# Substitutions in a minibinder against a YwqK family antitoxin

The target was a toxin-antitoxin system YwqK family antitoxin from Pseudomonadota, possibly a single domain of that protein.

Target sequence: MNKYLKLSLILFLIYSCSTNEVKEPVDCVNMVYKEGMAYFEDQVFSGSCIVYTGDKKMNQLLSFKRGAPSGVHEGYYYPGEELEFRGNRKRGEIHGDYQRYHLNGEVHMSGKLKKGFRVGLWSIYDNKGKLLEERKYFNGKIIDSTTYINE

Starting minibinder sequence: MSIFDEALEYLKREAKKNPVEAFLGLFKIEVEFVLRPPDEDDGGEKQKKIKKEFNKMRKKLDKYIEKLEKEKQ

Folding the sequences together gives this model.
Amino acid sequence: MNKYLKLSLILFLIYSCSTNEVKEPVDCVNMVYKEGMAYFEDQVFSGSCIVYTGDKKMNQLLSFKRGAPSGVHEGYYYPGEELEFRGNRKRGEIHGDYQRYHLNGEVHMSGKLKKGFRVGLWSIYDNKGKLLEERKYFNGKIIDSTTYINE
Amino acid sequence: MSIFDEALEYLKREAKKNPVEAFLGLFKIEVEFVLRPPDEDDGGEKQKKIKKEFNKMRKKLDKYIEKLEKEKQ
Repeated sequence: MNKYLKLSLILFLIYSCSTNEVKEPVDCVNMVYKEGMAYFEDQVFSGSCIVYTGDKKMNQLLSFKRGAPSGVHEGYYYPGEELEFRGNRKRGEIHGDYQRYHLNGEVHMSGKLKKGFRVGLWSIYDNKGKLLEERKYFNGKIIDSTTYINE
Repeated sequence: MSIFDEALEYLKREAKKNPVEAFLGLFKIEVEFVLRPPDEDDGGEKQKKIKKEFNKMRKKLDKYIEKLEKEKQ
């Protein structure tokens, strides 16, 4: 994240504190999970939380709405915390846009899911940004594909 | 032993330490197993089978955690 983007985010948070309560992610380990529902401080949880490794590196960012997994789900490489994937959940299922990254930050694969199944165009890249393959999915099934070979 | 059997044994060890850690591990394991690119075109049947096996593993973990909670009572 470049320096000016980080500064812009800090200024936004300061402004938000002056008008509305700023919600920080909580530590996911401090929640209680019962019958598929997440609770924080004895209340059904809505918001985000971070899963940490034993040595306090970020492993995942999880989001919940009314106790169910919903919203952004990110995973991070260990130990550098580079973004490994960014997706979304809806009512527990992986749904919507999905991107997975190589360790060096280049996109590895991207596409969309509906209720946990791949749909539409999916693209797969090497770690230099070169397109290797495109697949078209309908209800989780591949209906067309193209492989790009470089010799 | 399948990759799901290995994952289940890992998650059981985490559940003994803290059941919350096992539950949190399921989210990343789901992404790693279910959304990995298939090595071959099989018309999507491989993803469907993987989701089914993941759900079986999740149910076994849930039963194991329930058993652990009863042993503490």

All structures and binding outcomes described here were predicted by computation rather than measured.

Candidate 1. With V20L, F23H, E30D and L35A, the binder was much less likely to bind, by the model. No reliable complex emerged, so only the old contacts offered clues. Binder E30 had formed a salt bridge with target R89, which the shorter aspartate may have struggled to reach. Binder L35 had rested against target I94, Y98 and L113, a surface that alanine would cover poorly. The starting design remained the parent sequence, the best so far and the basis for the next candidate.

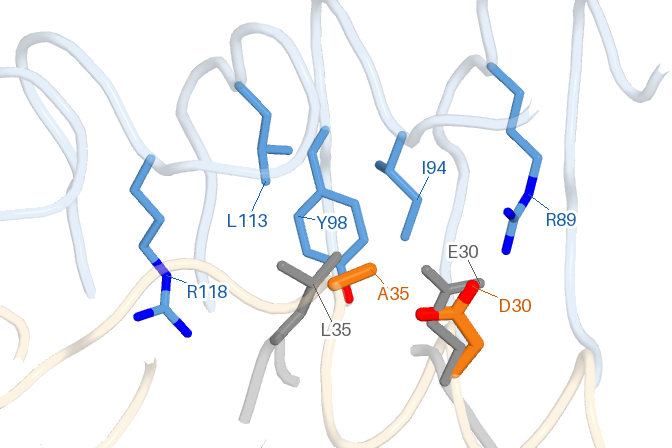
L35A and E30D overlaid on the parent's pose near target R89, I94, Y98 and L113, with old side chains gray, new ones orange and target residues blue. Here and below, any dashes link polar atoms that lie close in one sampled model; the text goes by what most predictions agree on, which may be fewer bonds.

Candidate 2. F27L, D39T and D41F made the modelled interaction stronger. In the binder's second helix, L27 kept the phenylalanine's contacts with target L62 and P69 and added a backbone hydrogen bond to target R89. Binder F23 now reached target F64 and P69, and binder V20 reached target M31, perhaps because the smaller leucine let the helix settle. In the following loop, T39 only grazed target R135, and F41 gave up the aspartate's contact with target I142. No single substitution could be credited, and all three entered the parent sequence.

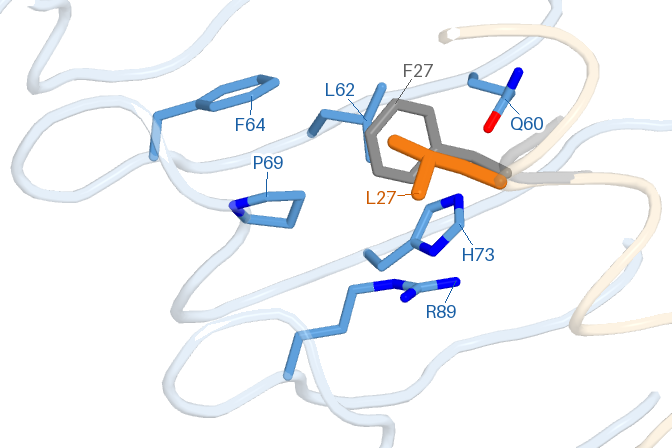
F27L with target L62, F64, P69 and R89.

Candidate 3. The variant carrying F23L and L27Y was expected to be a much weaker binder. L23 still touched target Y33 but no longer reached F64 or P69. Y27 lay against target L62, P69 and R89 without the backbone hydrogen bond, and binder V20 and E21 both lost target V29. A bulky, hydroxyl-bearing ring at position 27 may have disturbed the seating of the helix. The pair was dropped.

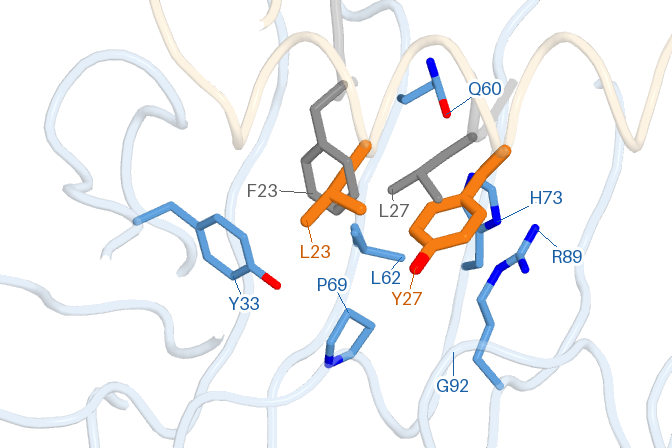
L27Y and F23L with target Y33, L62, P69 and R89.

Candidate 4. P38D and E69R left the binder more likely to bind, by the model. Their own contacts did not explain why. The loop proline had touched target I124 and R135, whereas D38 had no lasting partner, and position 69 in the third helix merely brushed the target before and after. Elsewhere, binder K28 gained a hydrogen bond to the backbone of target Y76 and binder V31 met target I94, while binder L35 lost target I94 and L113. Both substitutions were carried forward.

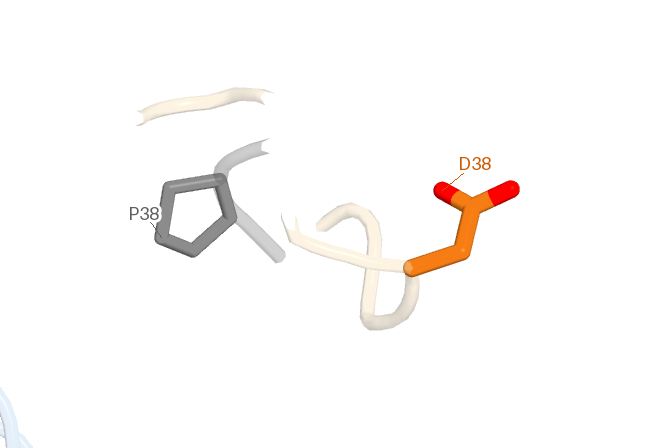
P38D with the old binder overlaid on the new pose, and no target residue near enough to be drawn.

Candidate 5. After E21L and F23I, the modelled interaction was about as strong as before. L21 kept the glutamate's contact with target V29 and extended to V51, while I23 held target Y33 but lost F64 and P69. Binder V20 also picked up target C28 and V32. The nonpolar gains may have offset the losses, and phenylalanine at position 23 appeared replaceable in this setting. The parent sequence stayed unchanged.

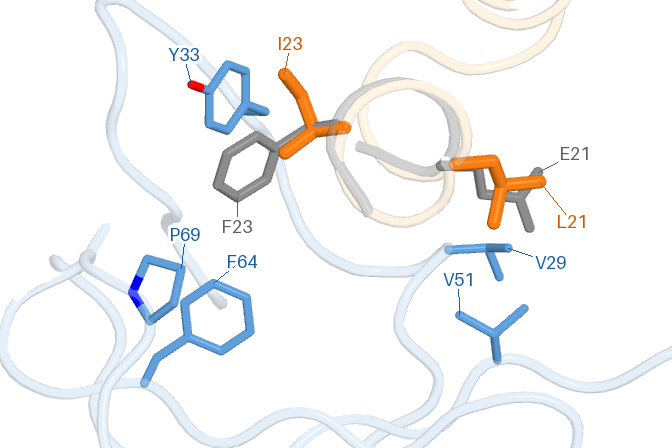
F23I and E21L with target V29, Y33, V51, F64 and P69.

Candidate 6. K28L and W in place of R69 (R69W) gave a binder about as likely to bind as the parent sequence, by the model. L28 preserved the contacts with target Q60 and F85 but lost G75 and the hydrogen bond to the Y76 backbone. W69 engaged target V32 and K34 and hydrogen-bonded to the backbone of Y33, where arginine had made only glancing contact. These changes may have cancelled out, and leucine seemed able to stand in for the nonpolar stem of lysine. Neither substitution was kept.

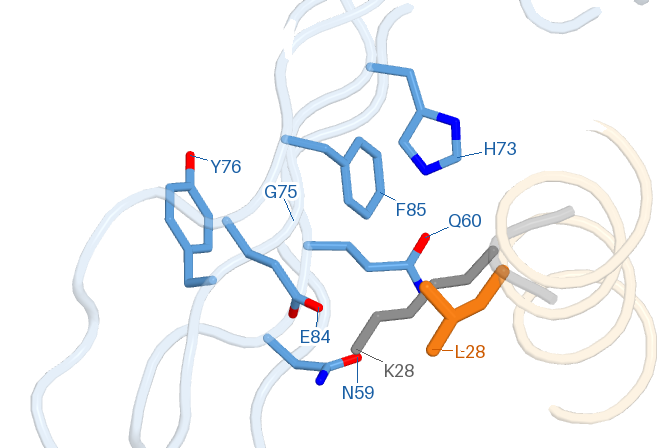
K28L with target Q60, G75, Y76 and F85.

Candidate 7. With V20M, L24A, V31T and E32K, the design was expected to be a stronger binder. The longer, flexible M20 added target C28 and F64 to the valine's contacts with M31 and Y33. A24 gave up target C28, V51 and L62 but retained its backbone hydrogen bond to Q60. T31 stayed against target F85 and Y98, lost I94 and gained a hydrogen bond to R89, a polar role that valine's side chain cannot play. K32 replaced a like-charge approach to target E84 with a salt bridge and also touched F85. Better nonpolar coverage and charge matching were both plausible causes, and the four substitutions joined the parent sequence together.

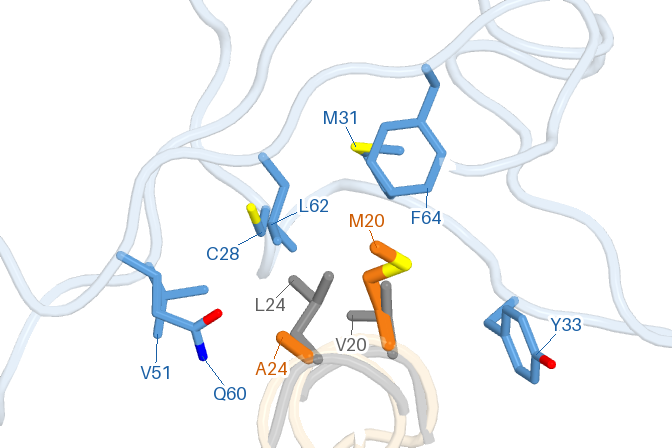
V20M and L24A with target C28, M31, Y33, V51, L62 and F64.

Candidate 8. The modelled interaction got much weaker with M20K, A24K, T31V and K32E. The binder shifted on the target, and K20 exchanged the methionine's nonpolar contacts for a hydrogen bond to the backbone of target V29. K24 brought another charge to this greasy region, beside target V51. V31 lost the hydrogen bond to target R89, and E32 again faced the like charge of target E84. Any of these could have contributed, and the candidate was discarded.

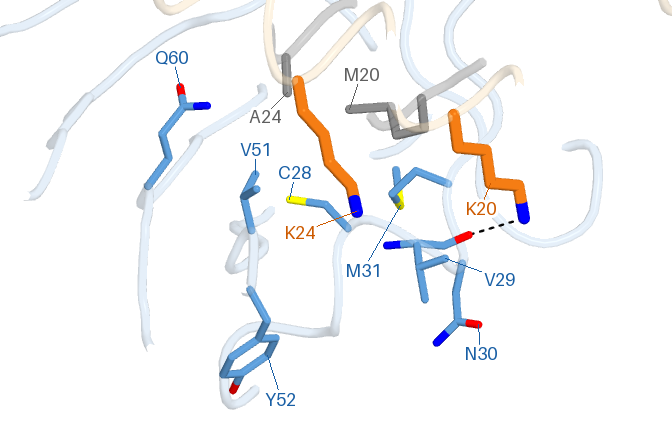
M20K and A24K with target C28, V29, M31, V51 and Q60.

Candidate 9. M20F, F23P, A24P and R36A produced what was expected to be a much weaker binder, for which no dependable placement was found. Proline lacks the backbone NH that a helix uses for hydrogen bonding, so consecutive prolines probably distorted the stretch that had met target Y33, P69 and Q60. The effects of a rigid ring at position 20 and of losing binder R36, whose backbone had bonded to target R118, could not be separated from this. None was retained.

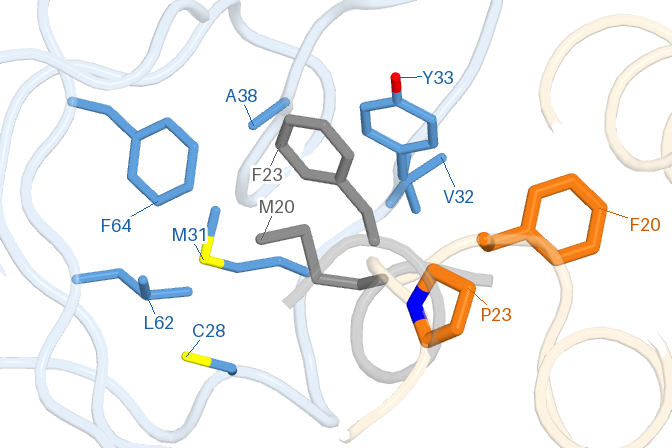
M20F and F23P overlaid on the parent's pose near target C28, M31, Y33 and F64.

Candidate 10. A binder with F23L, L27K, K28M and D42Q was far less likely to bind, by the model. Its position on the target could not be established. In the parent sequence, loop residue D42 had formed a salt bridge with target R118, a hydrogen bond with Y137 and a backbone pairing with I142. Neutral glutamine could not supply that salt bridge, and K27 would have put a positive charge near target R89. Both were possible liabilities, and the parent sequence stood.

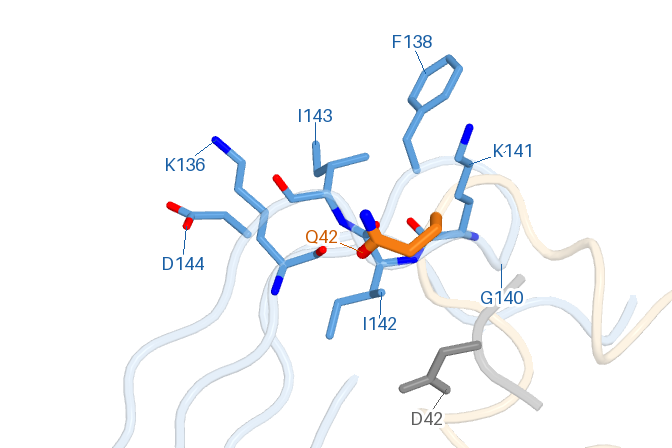
D42Q overlaid on the parent's pose near target G140, K141, I142 and I143.

Candidate 11. L27Q and T31V weakened the modelled interaction. Q27 added a hydrogen bond to target R89 but lost the leucine's close fit against P69 and R89. V31 still touched target F85 and Y98, with a backbone hydrogen bond to R100 in place of the threonine's bond to R89. The new polar contacts apparently did not make up for the losses, which also included those of binder N18 and E21 with target V29. Both substitutions were set aside.

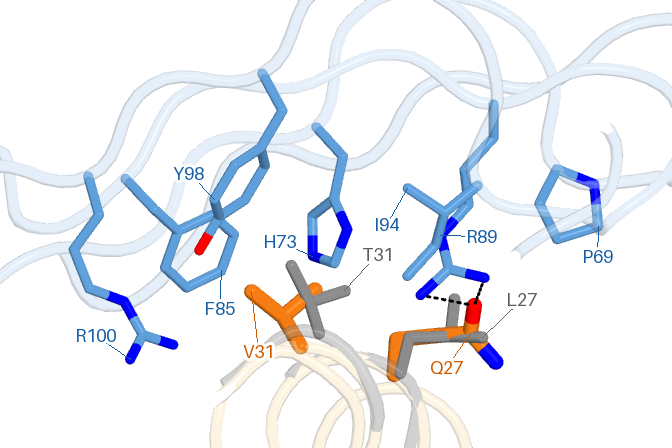
T31V and L27Q with target P69, F85, R89, Y98 and R100.

Candidate 12. The combination of L27F, T31A, K32G and Q47R was expected to be a weaker binder. F27 reproduced the leucine's contacts, so the neighboring changes were likelier causes. A31 lost target Y98 and R89, while G32 abandoned target E84 and F85 and may have loosened the helix. In the third helix, R47 stayed against target F117 and moved its hydrogen bond from the backbone of G140 to that of G116. The set was not adopted.

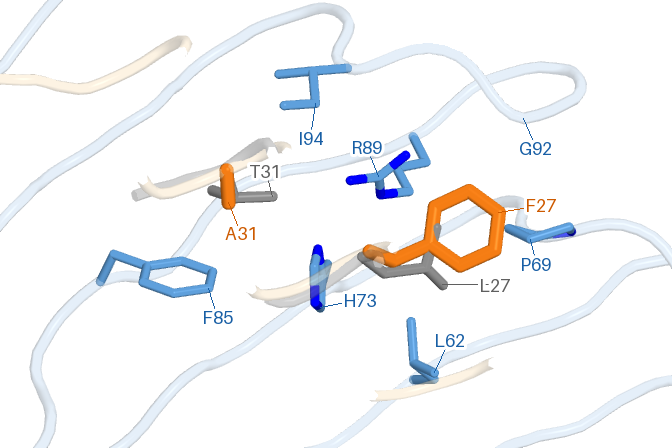
L27F and T31A with target P69, F85, R89 and I94.

Candidate 13. With K28R, T39D and E40D, the modelled interaction stayed at about the same strength. R28 kept the lysine's partners and added a salt bridge with target E84 and a hydrogen bond to the N59 backbone. D39 had only faint contact with target R135, while D40 engaged target R118, Y137 and I142, which the glutamate had not. Binder K32 lost target F85, and binder P37 lost target M109. The extra polar contacts brought no clear net benefit, and the parent sequence was kept.

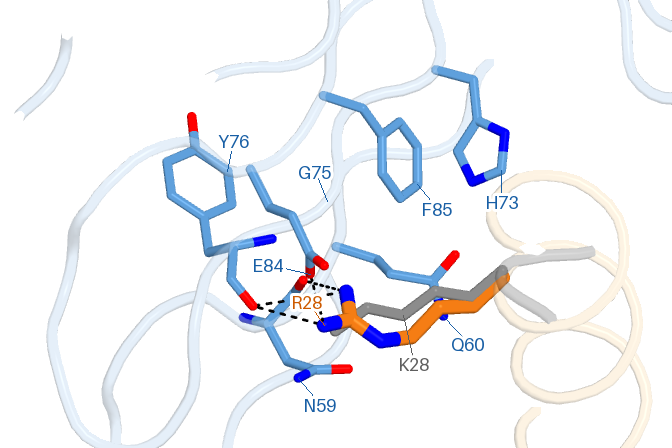
K28R with target N59, Q60, Y76, E84 and F85.

Candidate 14. K28R, V34A and E40D gave a design expected to bind about as well as the parent sequence. R28 made the same additional bonds, but this time D40, like the glutamate before it, found no stable partner. A34 lost target I94 while keeping its backbone hydrogen bond to target R118. Arginine thus appeared to be tolerated at position 28 without a demonstrated advantage, and nothing was carried forward.

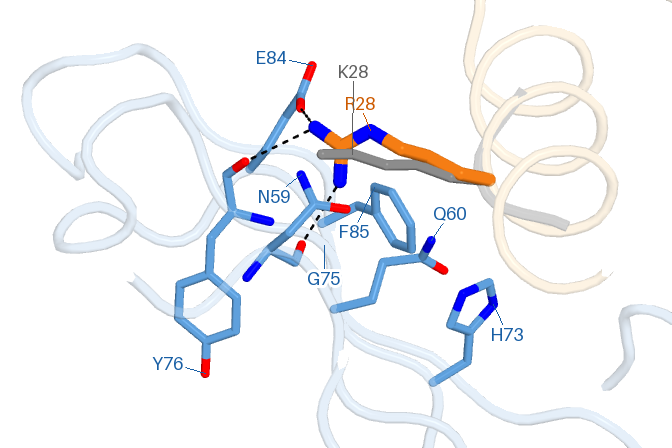
K28R with target N59, Y76, E84 and F85.

Candidate 15. F23M, A24L, K32F and D38E made the binder less likely to bind, by the model. L24 touched target C28, V51, Q60 and L62, but binder M20 lost C28, suggesting competition for the same space. M23 lost target P69, and F32 traded target E84 and F85 for R100, giving up the salt bridge. E38 had no persistent contact, where aspartate had skimmed target R135. The parent sequence was retained.

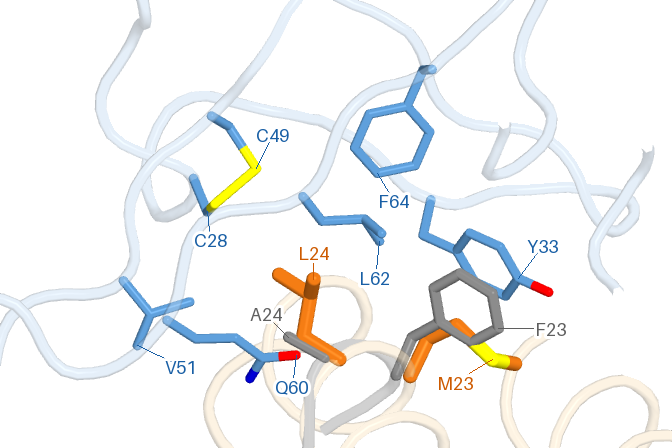
A24L and F23M with target C28, Y33, V51, Q60 and L62.

Candidate 16. With L27F, K28E, D38P and Q47M, the modelled interaction became much weaker. No trustworthy complex was obtained. E28 would have placed a negative charge near target E84, at a position where lysine, arginine and leucine had been accommodated. M47 lacked the amide with which glutamine could bond to the backbone of target G140. The other two substitutions restored starting residues, and the cause could not be isolated. This candidate was dropped.

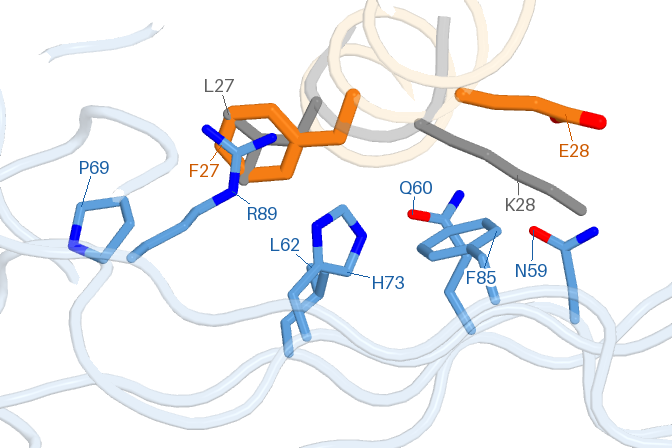
L27F and K28E overlaid on the parent's pose near target Q60, P69, F85 and R89.

The best design overall was candidate 7, which was expected to be a much stronger binder than the starting design and had a confidently predicted interface. It carried V20M, L24A, F27L, V31T, E32K, P38D, D39T, D41F and E69R.

Final minibinder sequence: MSIFDEALEYLKREAKKNPMEAFAGLLKIETKFVLRPDTEFDGGEKQKKIKKEFNKMRKKLDKYIEKLRKEKQ

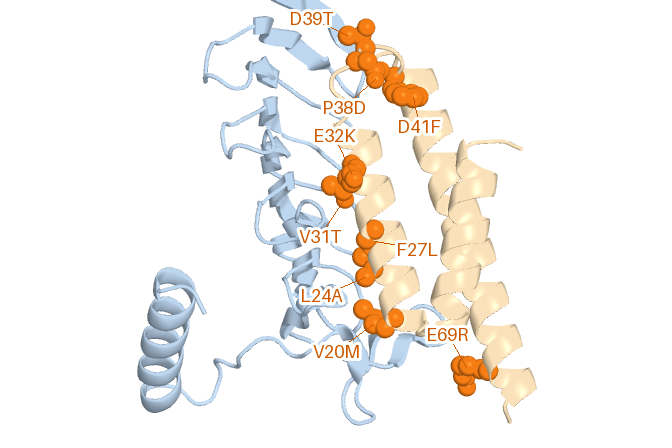
The whole final complex, with the target pale blue, the binder pale orange and the side chains that differ from the start as orange spheres.

The predictions favored an unbroken second helix that matched the target's nonpolar patches and charges, although grouped substitutions made each preference an inference. They favored flexible methionine at binder position 20 against target C28, M31, Y33 and F64, paired with small alanine at 24. Phenylalanine at 23 and leucine at 27 covered target Y33 and P69, while binder L35 lay against target F85, Y98 and W122. Among polar residues, the preferred pattern was binder E30 and T31 beside target R89, lysine or arginine at 28, and lysine at 32 opposite target E84. Beyond that helix, binder D42 paired with target R118 and Y137, and binder Q47, K48 and K51 met target F117, with K51 also bridging to target E93.

The predictions disfavored designs with prolines inside the second helix, lysines at binder positions 20 and 24, or a polar or charged residue at 27. They also disfavored those that put acids near target E84, removed the hydroxyl at binder position 31, or lost the charge at 32 or 42. Additional contacts alone did not reliably improve predicted binding.